# Side-chain changes in a minibinder against a ParA family protein

Our target was a ParA family protein, with this sequence: MKTLAVISRKGGAGKTTLSVNLAITAHLAGLRTMLADIDPQRSASDALRARVGEGPTLAEINAGKLFSTQVQAQNTDFDALVIDTPASPESDVLQAINCADLCVLVCRPTFLDIASVVRSAEAVRRLGKKGLIVLSQAPPRRNGVEPPAVLKAAEALRFTGMPLAAVGLRARAAFQQSIAHGRSVCEWDPGSPAAEEISRLWALLAPILLGQGDIRVRAG

We started from this 64-residue minibinder: MTGLEKARAFLREFKAENIDRGGFLKDAPADPSAEEYRRRRDELVRAYREMARYLERFAREEEQ

A model of the two together, with the target as the first chain:
Amino acid sequence: MKTLAVISRKGGAGKTTLSVNLAITAHLAGLRTMLADIDPQRSASDALRARVGEGPTLAEINAGKLFSTQVQAQNTDFDALVIDTPASPESDVLQAINCADLCVLVCRPTFLDIASVVRSAEAVRRLGKKGLIVLSQAPPRRNGVEPPAVLKAAEALRFTGMPLAAVGLRARAAFQQSIAHGRSVCEWDPGSPAAEEISRLWALLAPILLGQGDIRVRAG
Amino acid sequence: MTGLEKARAFLREFKAENIDRGGFLKDAPADPSAEEYRRRRDELVRAYREMARYLERFAREEEQ
């Protein structure tokens, strides 16, 4: 079994959107998948409860139950555990990092989010864990050109030494709409730009969840 | 330039744009109170100091 921790220390950065999309995508890929929601806001739990039909197993827990839940999932033949983390307290986030095989750090292309994710990247490194940064809520490209905010974010994040995913999530209504119905964006609006973003991000993460490879790093 | 020199150059421009030139106000109401002005500036000053500490540390460790 492999464990993903989805981390954002800023509220509204899209950690729940990503956690739910990854957990559902893993489930639809044939992995026996658990989503552990340790965020007291329970946004990931609410999303999965809105789902009609089969989906990831929901574990609505506090951070203190995370290790025992991980051991139980391992012993009951789960393939993947996705942890949706709170923005605070830091101790809860550190517990999720300690359980993870990979930390996925969600960051909007804003200076406050960048400063926050740099702190999270330091924590992941100090605990000897692997991490990947995913930009979220980015403005779309115009004429094939990245917005200045995305370029500045990529520049700042390069100094962390942590890989930045070659694909990020744009600001798209489909993410909120799909989550409201407990759907991945790939189920809700297949063939959309939002579905393409999740599919490409899954292609980066799936080898790690299958124990087959290293994280692919965005060039430049 | 060394990785540390590049990090310091980035940090200087970040501070100049977002703090010294008032970039911390770009999402503020058109006429923020003195308290809101200080709150926004202090938040970004704290974020800058923390980020600077970590980025310089990362850059030094990469050069070793």
């Amino acid at each position: 079994m492999k464990t993903l921790a989805v981390i954002s220390r800023k509220g509204g950065a899209g950690k729940t959107t990503l956690s739910v999309n990854l957990a559902i995508t893993a489930h639809l890929a044939g992995l026996r998948t658990m989503l552990a929601d340790i965020d007291p806001q329970r946004s990931a739990s609410d999303a999965l409860r809105a789902r009609v039909g089969e989906g990831p197993t929901l574990a609505e827990i506090n951070a203190g139950k995370l290790f025992s839940t991980q051991v139980q999932a391992q012993n009951t033949d789960f393939d993947a555990l996705v942890i949706d983390t709170p923005a605070s307290p830091e101790s809860d986030v550190l517990q999720a990092i300690n359980c993870a095989d990979l930390c996925v750090l969600v960051c909007r292309p804003t200076f406050l989010d960048i400063a926050s994710v740099v702190r999270s990247a330091e924590a992941v490194r100090r605990l000897g864990k692997k991490g990947l940064i995913v930009l979220s809520q980015a403005p779309p490209r115009r004429n094939g050109v990245e917005p200045p905010a995305v370029l500045k974010a990529a520049e700042a994040l390069r100094f962390t030494g942590m890989p930045l995913a070659a694909v990020g999530l744009r600001a798209r209504a489909a993410f909120q709409q799909s989550i409201a119905h407990g759907r991945s964006v790939c189920e809700w609006d297949p063939g959309s730009p939002a579905a393409e973003e999740i599919s490409r991000l899954w292609a980066l993460l799936a080898p790690i969840l299958l124990g087959q490879g290293d994280i692919r790093v965005r060039a430049g | 330039m060394t990785g540390l020199e590049k990090a310091r150059a980035f940090l200087r421009e970040f501070k100049a744009e977002n703090i010294d030139r008032g970039g911390f106000l770009k999402d503020a109401p058109a006429d923020p109170s003195a308290e809101e002005y200080r709150r926004r500036r202090d938040e970004l000053v704290r974020a800058y100091r923390e980020m600077a500490r970590y980025l310089e540390r990362f850059a030094r460790e990469e050069e070793q």

Every structure and binding outcome that follows was computed, and none was measured.

## 1. Y54W

Predicted binding after Y54W was worse than that of the starting design, our first running best. Y54, on the binder's second helix, had rested against the target's V118, R119 and E122. With tryptophan there, the binder could not be placed reliably, so we can only suspect that the larger ring crowded the site. The tyrosine stayed.

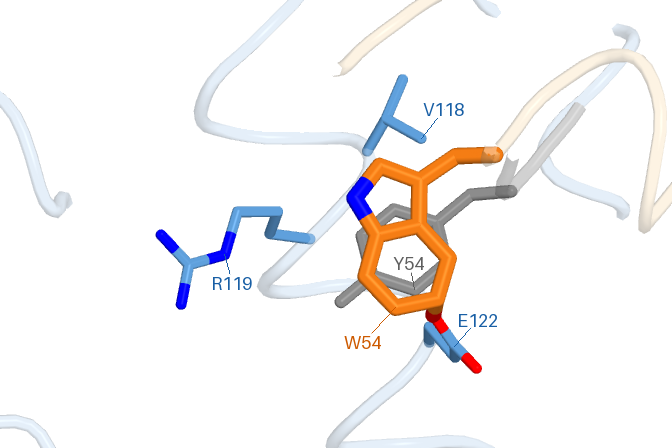
Here is Y54W beside target V118, R119 and E122, with the old side chain in gray, the new one in orange and the target's residues in blue. The close-ups each come from a single predicted structure, whose polar contacts are dashed; the text counts only contacts that most of the models share.

## 2. N18Y

When introduced into the binder's first helix, N18Y impaired predicted binding. The asparagine had touched the target's F111, and you might expect an aromatic ring to make a good partner for it. But this mutant gave no trustworthy model of the complex, perhaps because a broad, rigid ring did not fit. We kept the starting design.

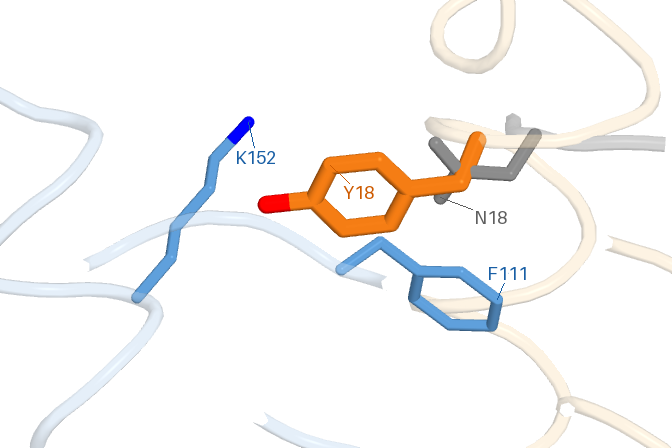
N18Y is shown with target F111 and K152.

## 3. Y54I

With Y54I in place, the binder was predicted to outperform the running best by a wide margin. Isoleucine met the same target residues as tyrosine: V118, R119 and E122. Around it, binder R53 gained a salt bridge to E122 and binder L55 reached target T160, although binder E50 lost its bridge to R119 and came near the like-charged E122.

A compact, branched hydrocarbon plausibly suited V118 and the carbon stems of the charged residues, letting the second helix settle. This mutant became the running best.

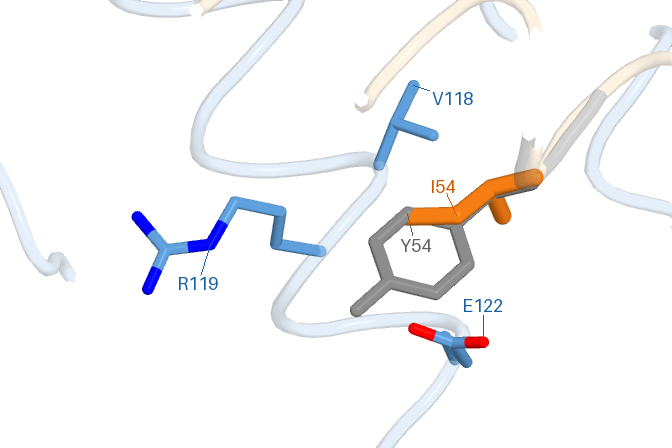
Y54I is shown with target V118, R119 and E122.

## 4. K6Y/I54S

Modelled binding after K6Y/I54S was worse than that of the running best. Serine made a hydrogen bond to target E122 but gave up isoleucine's packing against V118, R119 and E122. On the first helix, position 6 moved from target F159 to E155 and A156. Other contacts shifted too, with binder F10 leaving E155 and F159 and picking up target F111.

One polar bond was probably a poor trade for that nonpolar surface, but we cannot separate the two changes. Neither was kept.

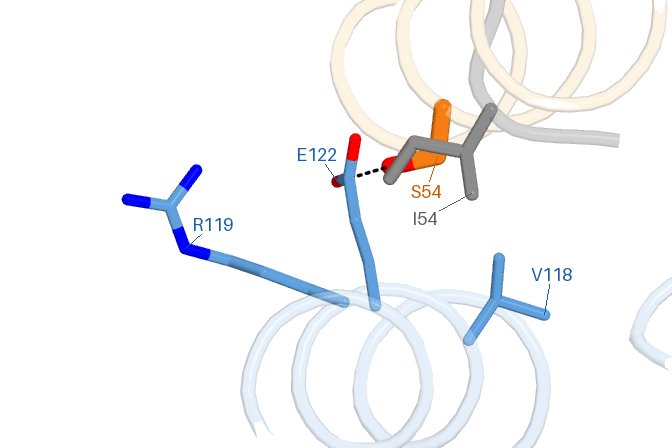
I54S is shown with target V118, R119 and E122.

## 5. N18T/E62A

Introducing N18T/E62A improved predicted binding. Threonine lay against target F111, as asparagine had, and binder M51 now reached that ring as well. Near the end of the second helix, E62 had only grazed target R125, and alanine made no lasting contact.

Threonine's methyl group may have suited F111, or alanine may have steadied the helix. Neither change was tried alone, and both went forward into the new running best.

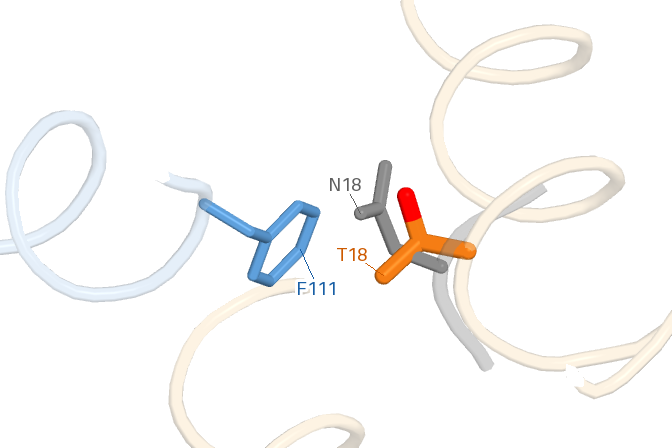
N18T is shown beside target F111.

## 6. A7M/F10Y

With A7M/F10Y in place, the binder fell far short of the running best in the predictions. Both positions were on the first helix. Methionine kept alanine's contact with target F159. F10 had spanned target K152, E155, A156 and F159, whereas tyrosine held only A156 and F159. Binder F14 also lost target I114 and K152, and binder Y48 lost target F111.

The added hydroxyl may have been hard to accommodate, though methionine could have contributed. We kept neither.

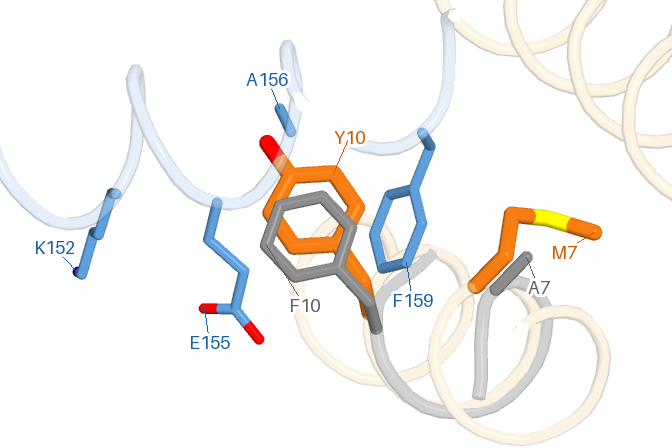
F10Y and A7M are shown with target K152, E155, A156 and F159.

## 7. K6R/F10A

Computed binding after K6R/F10A was far worse than that of the running best. No dependable bound arrangement emerged, so we have only the old contacts to reason from. Arginine preserved the charge of K6, which had leaned on target F159, while alanine removed the ring that had covered target K152, E155, A156 and F159. Losing that ring seemed the likelier cause, and the mutant was dropped.

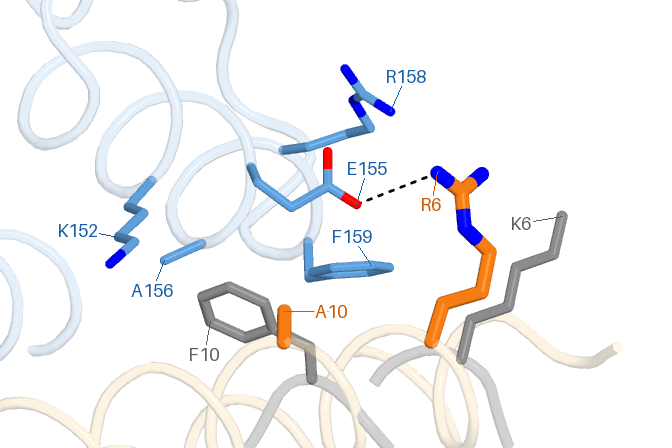
F10A and K6R are shown with target K152, E155, A156, R158 and F159.

## 8. K6V/F14A

When introduced into the binder, K6V/F14A severely impaired predicted binding. Valine still touched target F159. But F14, a helical turn along from F10, had reached target F111, I114 and K152, and alanine held on to none of them. Binder F10 also lost K152. This suggested that position 14 needed bulk to span those residues, although F14A was not tried alone. The running best stood.

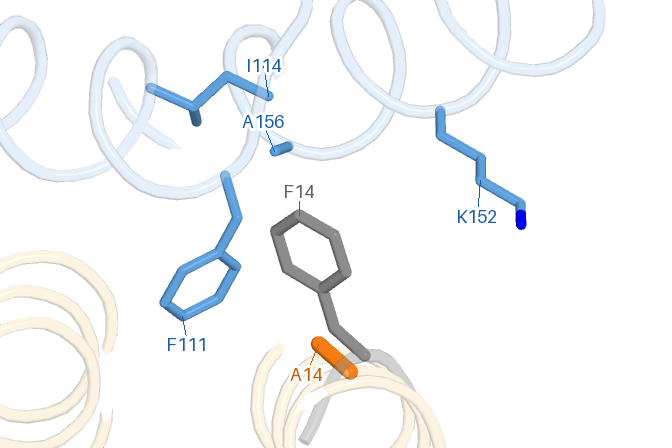
F14A is shown with target F111, I114, K152 and A156.

## 9. F14W/L44Y

With F14W/L44Y in place, the binder was predicted to outperform the running best. Tryptophan retained target F111, I114 and K152 and added A156. On the second helix, tyrosine took over leucine's contacts with target F111 and L112. Binder E50 also no longer sat close to the negative charge of target E122.

The larger ring at position 14 may have filled the space more fully, which would fit the loss we saw with alanine. Still, the credit belonged to the pair, and both entered the running best.

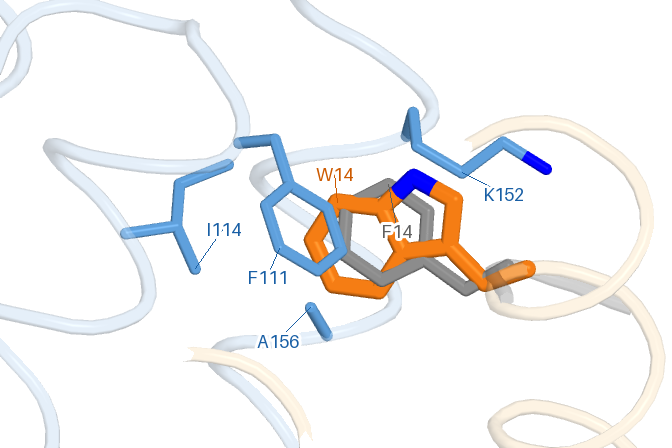
F14W is shown with target F111, I114, K152 and A156.

## 10. G3V/M51Y

Predicted binding after G3V/M51Y was far worse than that of the running best. Position 3, early in the first helix, only brushed target F159 before and after. M51, on the second helix, had nestled among target F111, I114, A115 and V118. Tyrosine lost F111 and I114 while making a hydrogen bond to the backbone of target A156, and binder L55 came away from V118.

A flexible methionine probably followed this nonpolar surface in a way that a rigid ring could not. Both changes were set aside.

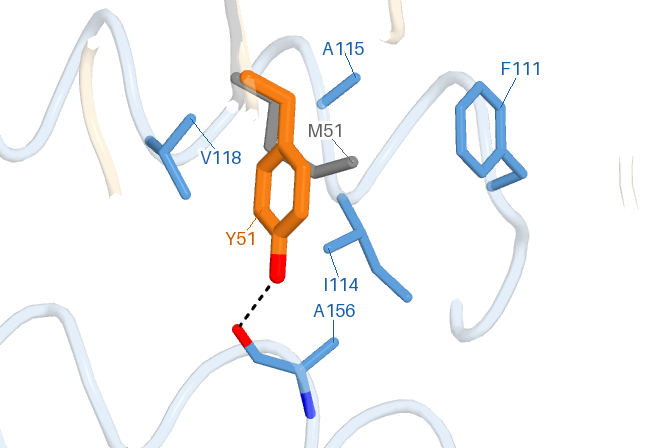
M51Y is shown with target F111, I114, A115, V118 and A156.

## 11. T18K/Y44F

Introducing T18K/Y44F had essentially no effect on modelled binding. Lysine still lay against target F111, and phenylalanine against F111 and L112, although binder E17 lost its salt bridge to target K152. Unless the changes offset each other, the hydroxyl of Y44 mattered little, and position 18 could take a long, flexible chain where tyrosine had fared poorly. We stayed with T18 and Y44.

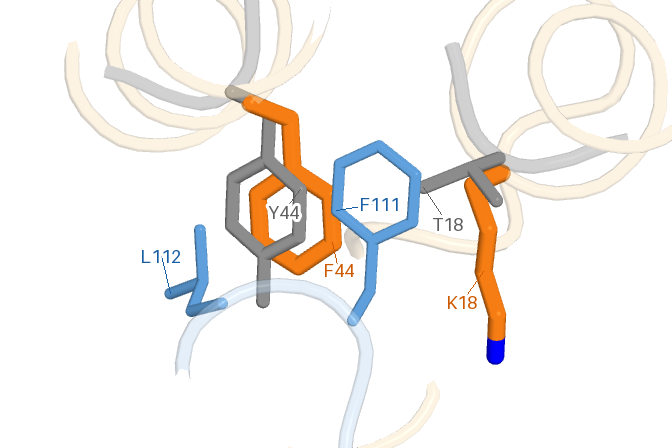
Y44F and T18K are shown with target F111 and L112.

## 12. Y48F

With Y48F in place, the binder matched the running best in predicted binding. Either ring at this second-helix position rested on target F111. The change removed only a hydroxyl, so the ring apparently supplied whatever this contact was worth. Y48 remained.

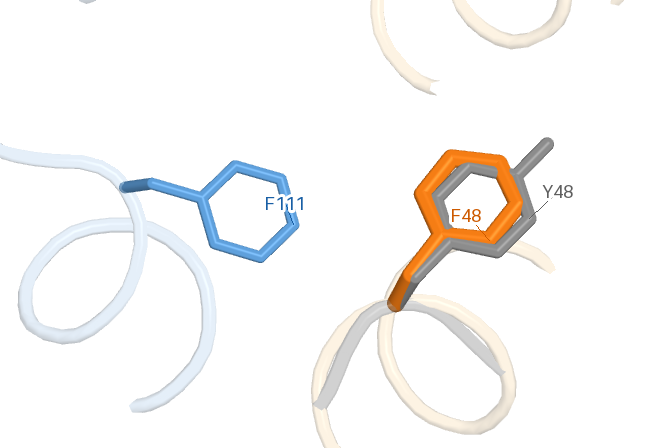
Y48F is shown beside target F111.

## 13. E50Q

Computed binding after E50Q was on par with that of the running best. Glutamine stayed against target R119 but lacked the charge for glutamate's salt bridge. Further along the second helix, binder R53 also lost its bridge to target E122. Such pairs often yield little when water competes for them, which may be why their loss went unnoticed. We kept E50.

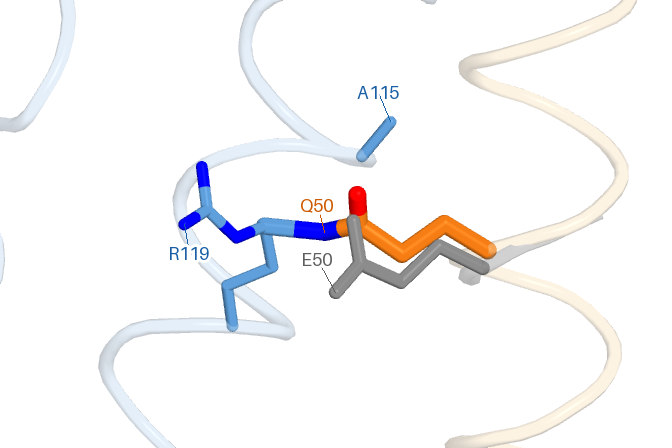
E50Q is shown with target A115 and R119.

## 14. F10R

When introduced into the binder, F10R impaired predicted binding. Arginine formed a salt bridge with target E155 and still touched F159, but it let go of K152 and A156. Binder W14 lost K152 too, and binder M51 lost target I114.

Here position 10 changed alone, and a new charge pair evidently did not replace the nonpolar ring. That agreed with the tyrosine and alanine mutants, and F10 stayed.

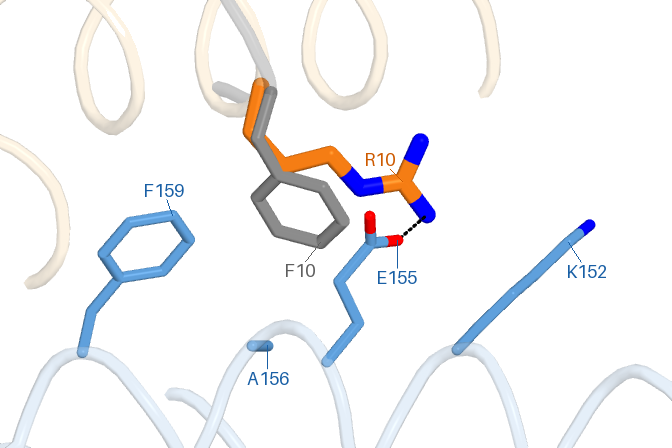
F10R is shown with target K152, E155, A156 and F159.

## 15. K6M/E61L

With K6M/E61L in place, the binder was predicted to match the running best. Methionine leaned on target F159 as lysine had, suggesting that this contact did not need a charge. Late in the second helix, leucine gave up E61's salt bridge and only skimmed target R125. That bridge also looked dispensable, unless methionine made up for it. Neither change went forward.

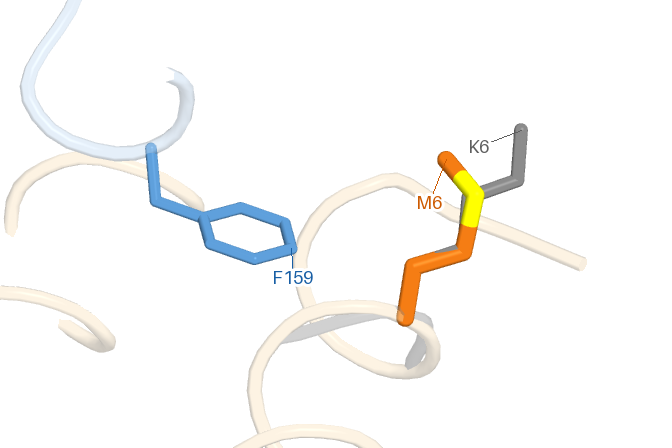
K6M is shown beside target F159.

## 16. A7L

Predicted binding after A7L was level with that of the running best. Leucine touched target F159, as alanine had, while binder K6 lost its contact with that ring. The larger side chain may simply have traded one contact for another, and A7 was retained.

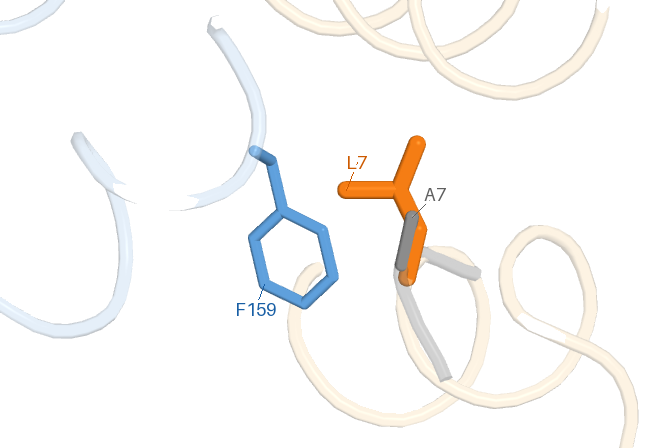
A7L is shown beside target F159.

## What the predictions favored

The best design overall was mutant 9, which carried F14W/N18T/L44Y/Y54I/E62A. It had a confidently modelled interface and was predicted to bind far better than the start.

Here is its sequence: MTGLEKARAFLREWKAETIDRGGFLKDAPADPSAEEYRRRRDEYVRAYREMARILERFAREAEQ

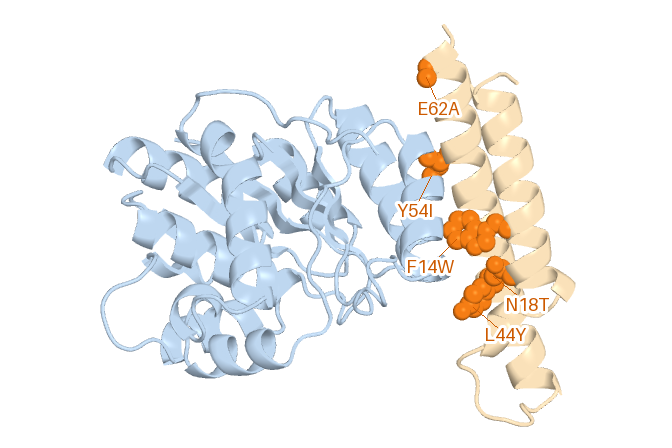
The whole final complex is shown with the target in pale blue, the binder in pale orange and the side chains that differ from the start as orange spheres.

So what did this target want from a binder? The predictions favored well-fitted nonpolar side chains over the target's F111, I114, A115, V118, A156 and F159. On the binder's first helix, that meant phenylalanine at 10 and a large aromatic at 14, where tryptophan did best alongside Y44. On the second, it meant flexible methionine at 51 and compact isoleucine at 54, the clearest gain from a single change. Around target F111, either tyrosine or phenylalanine served at binder positions 44 and 48, and threonine or lysine at 18.

The edges looked more forgiving. Binder positions 6 and 7 accepted methionine and leucine respectively, and the salt bridges from E50 and E61 could go at little predicted cost.

The predictions argued against bulky rings at 18 and 54 and against arginine at 10. With the caution that these came in paired changes, they also disfavored alanine at 10 or 14, serine at 54, and tyrosine at 10 or 51. Wherever a mutant traded packing at those central positions for a hydrogen bond or salt bridge from the new side chain, predicted binding fell.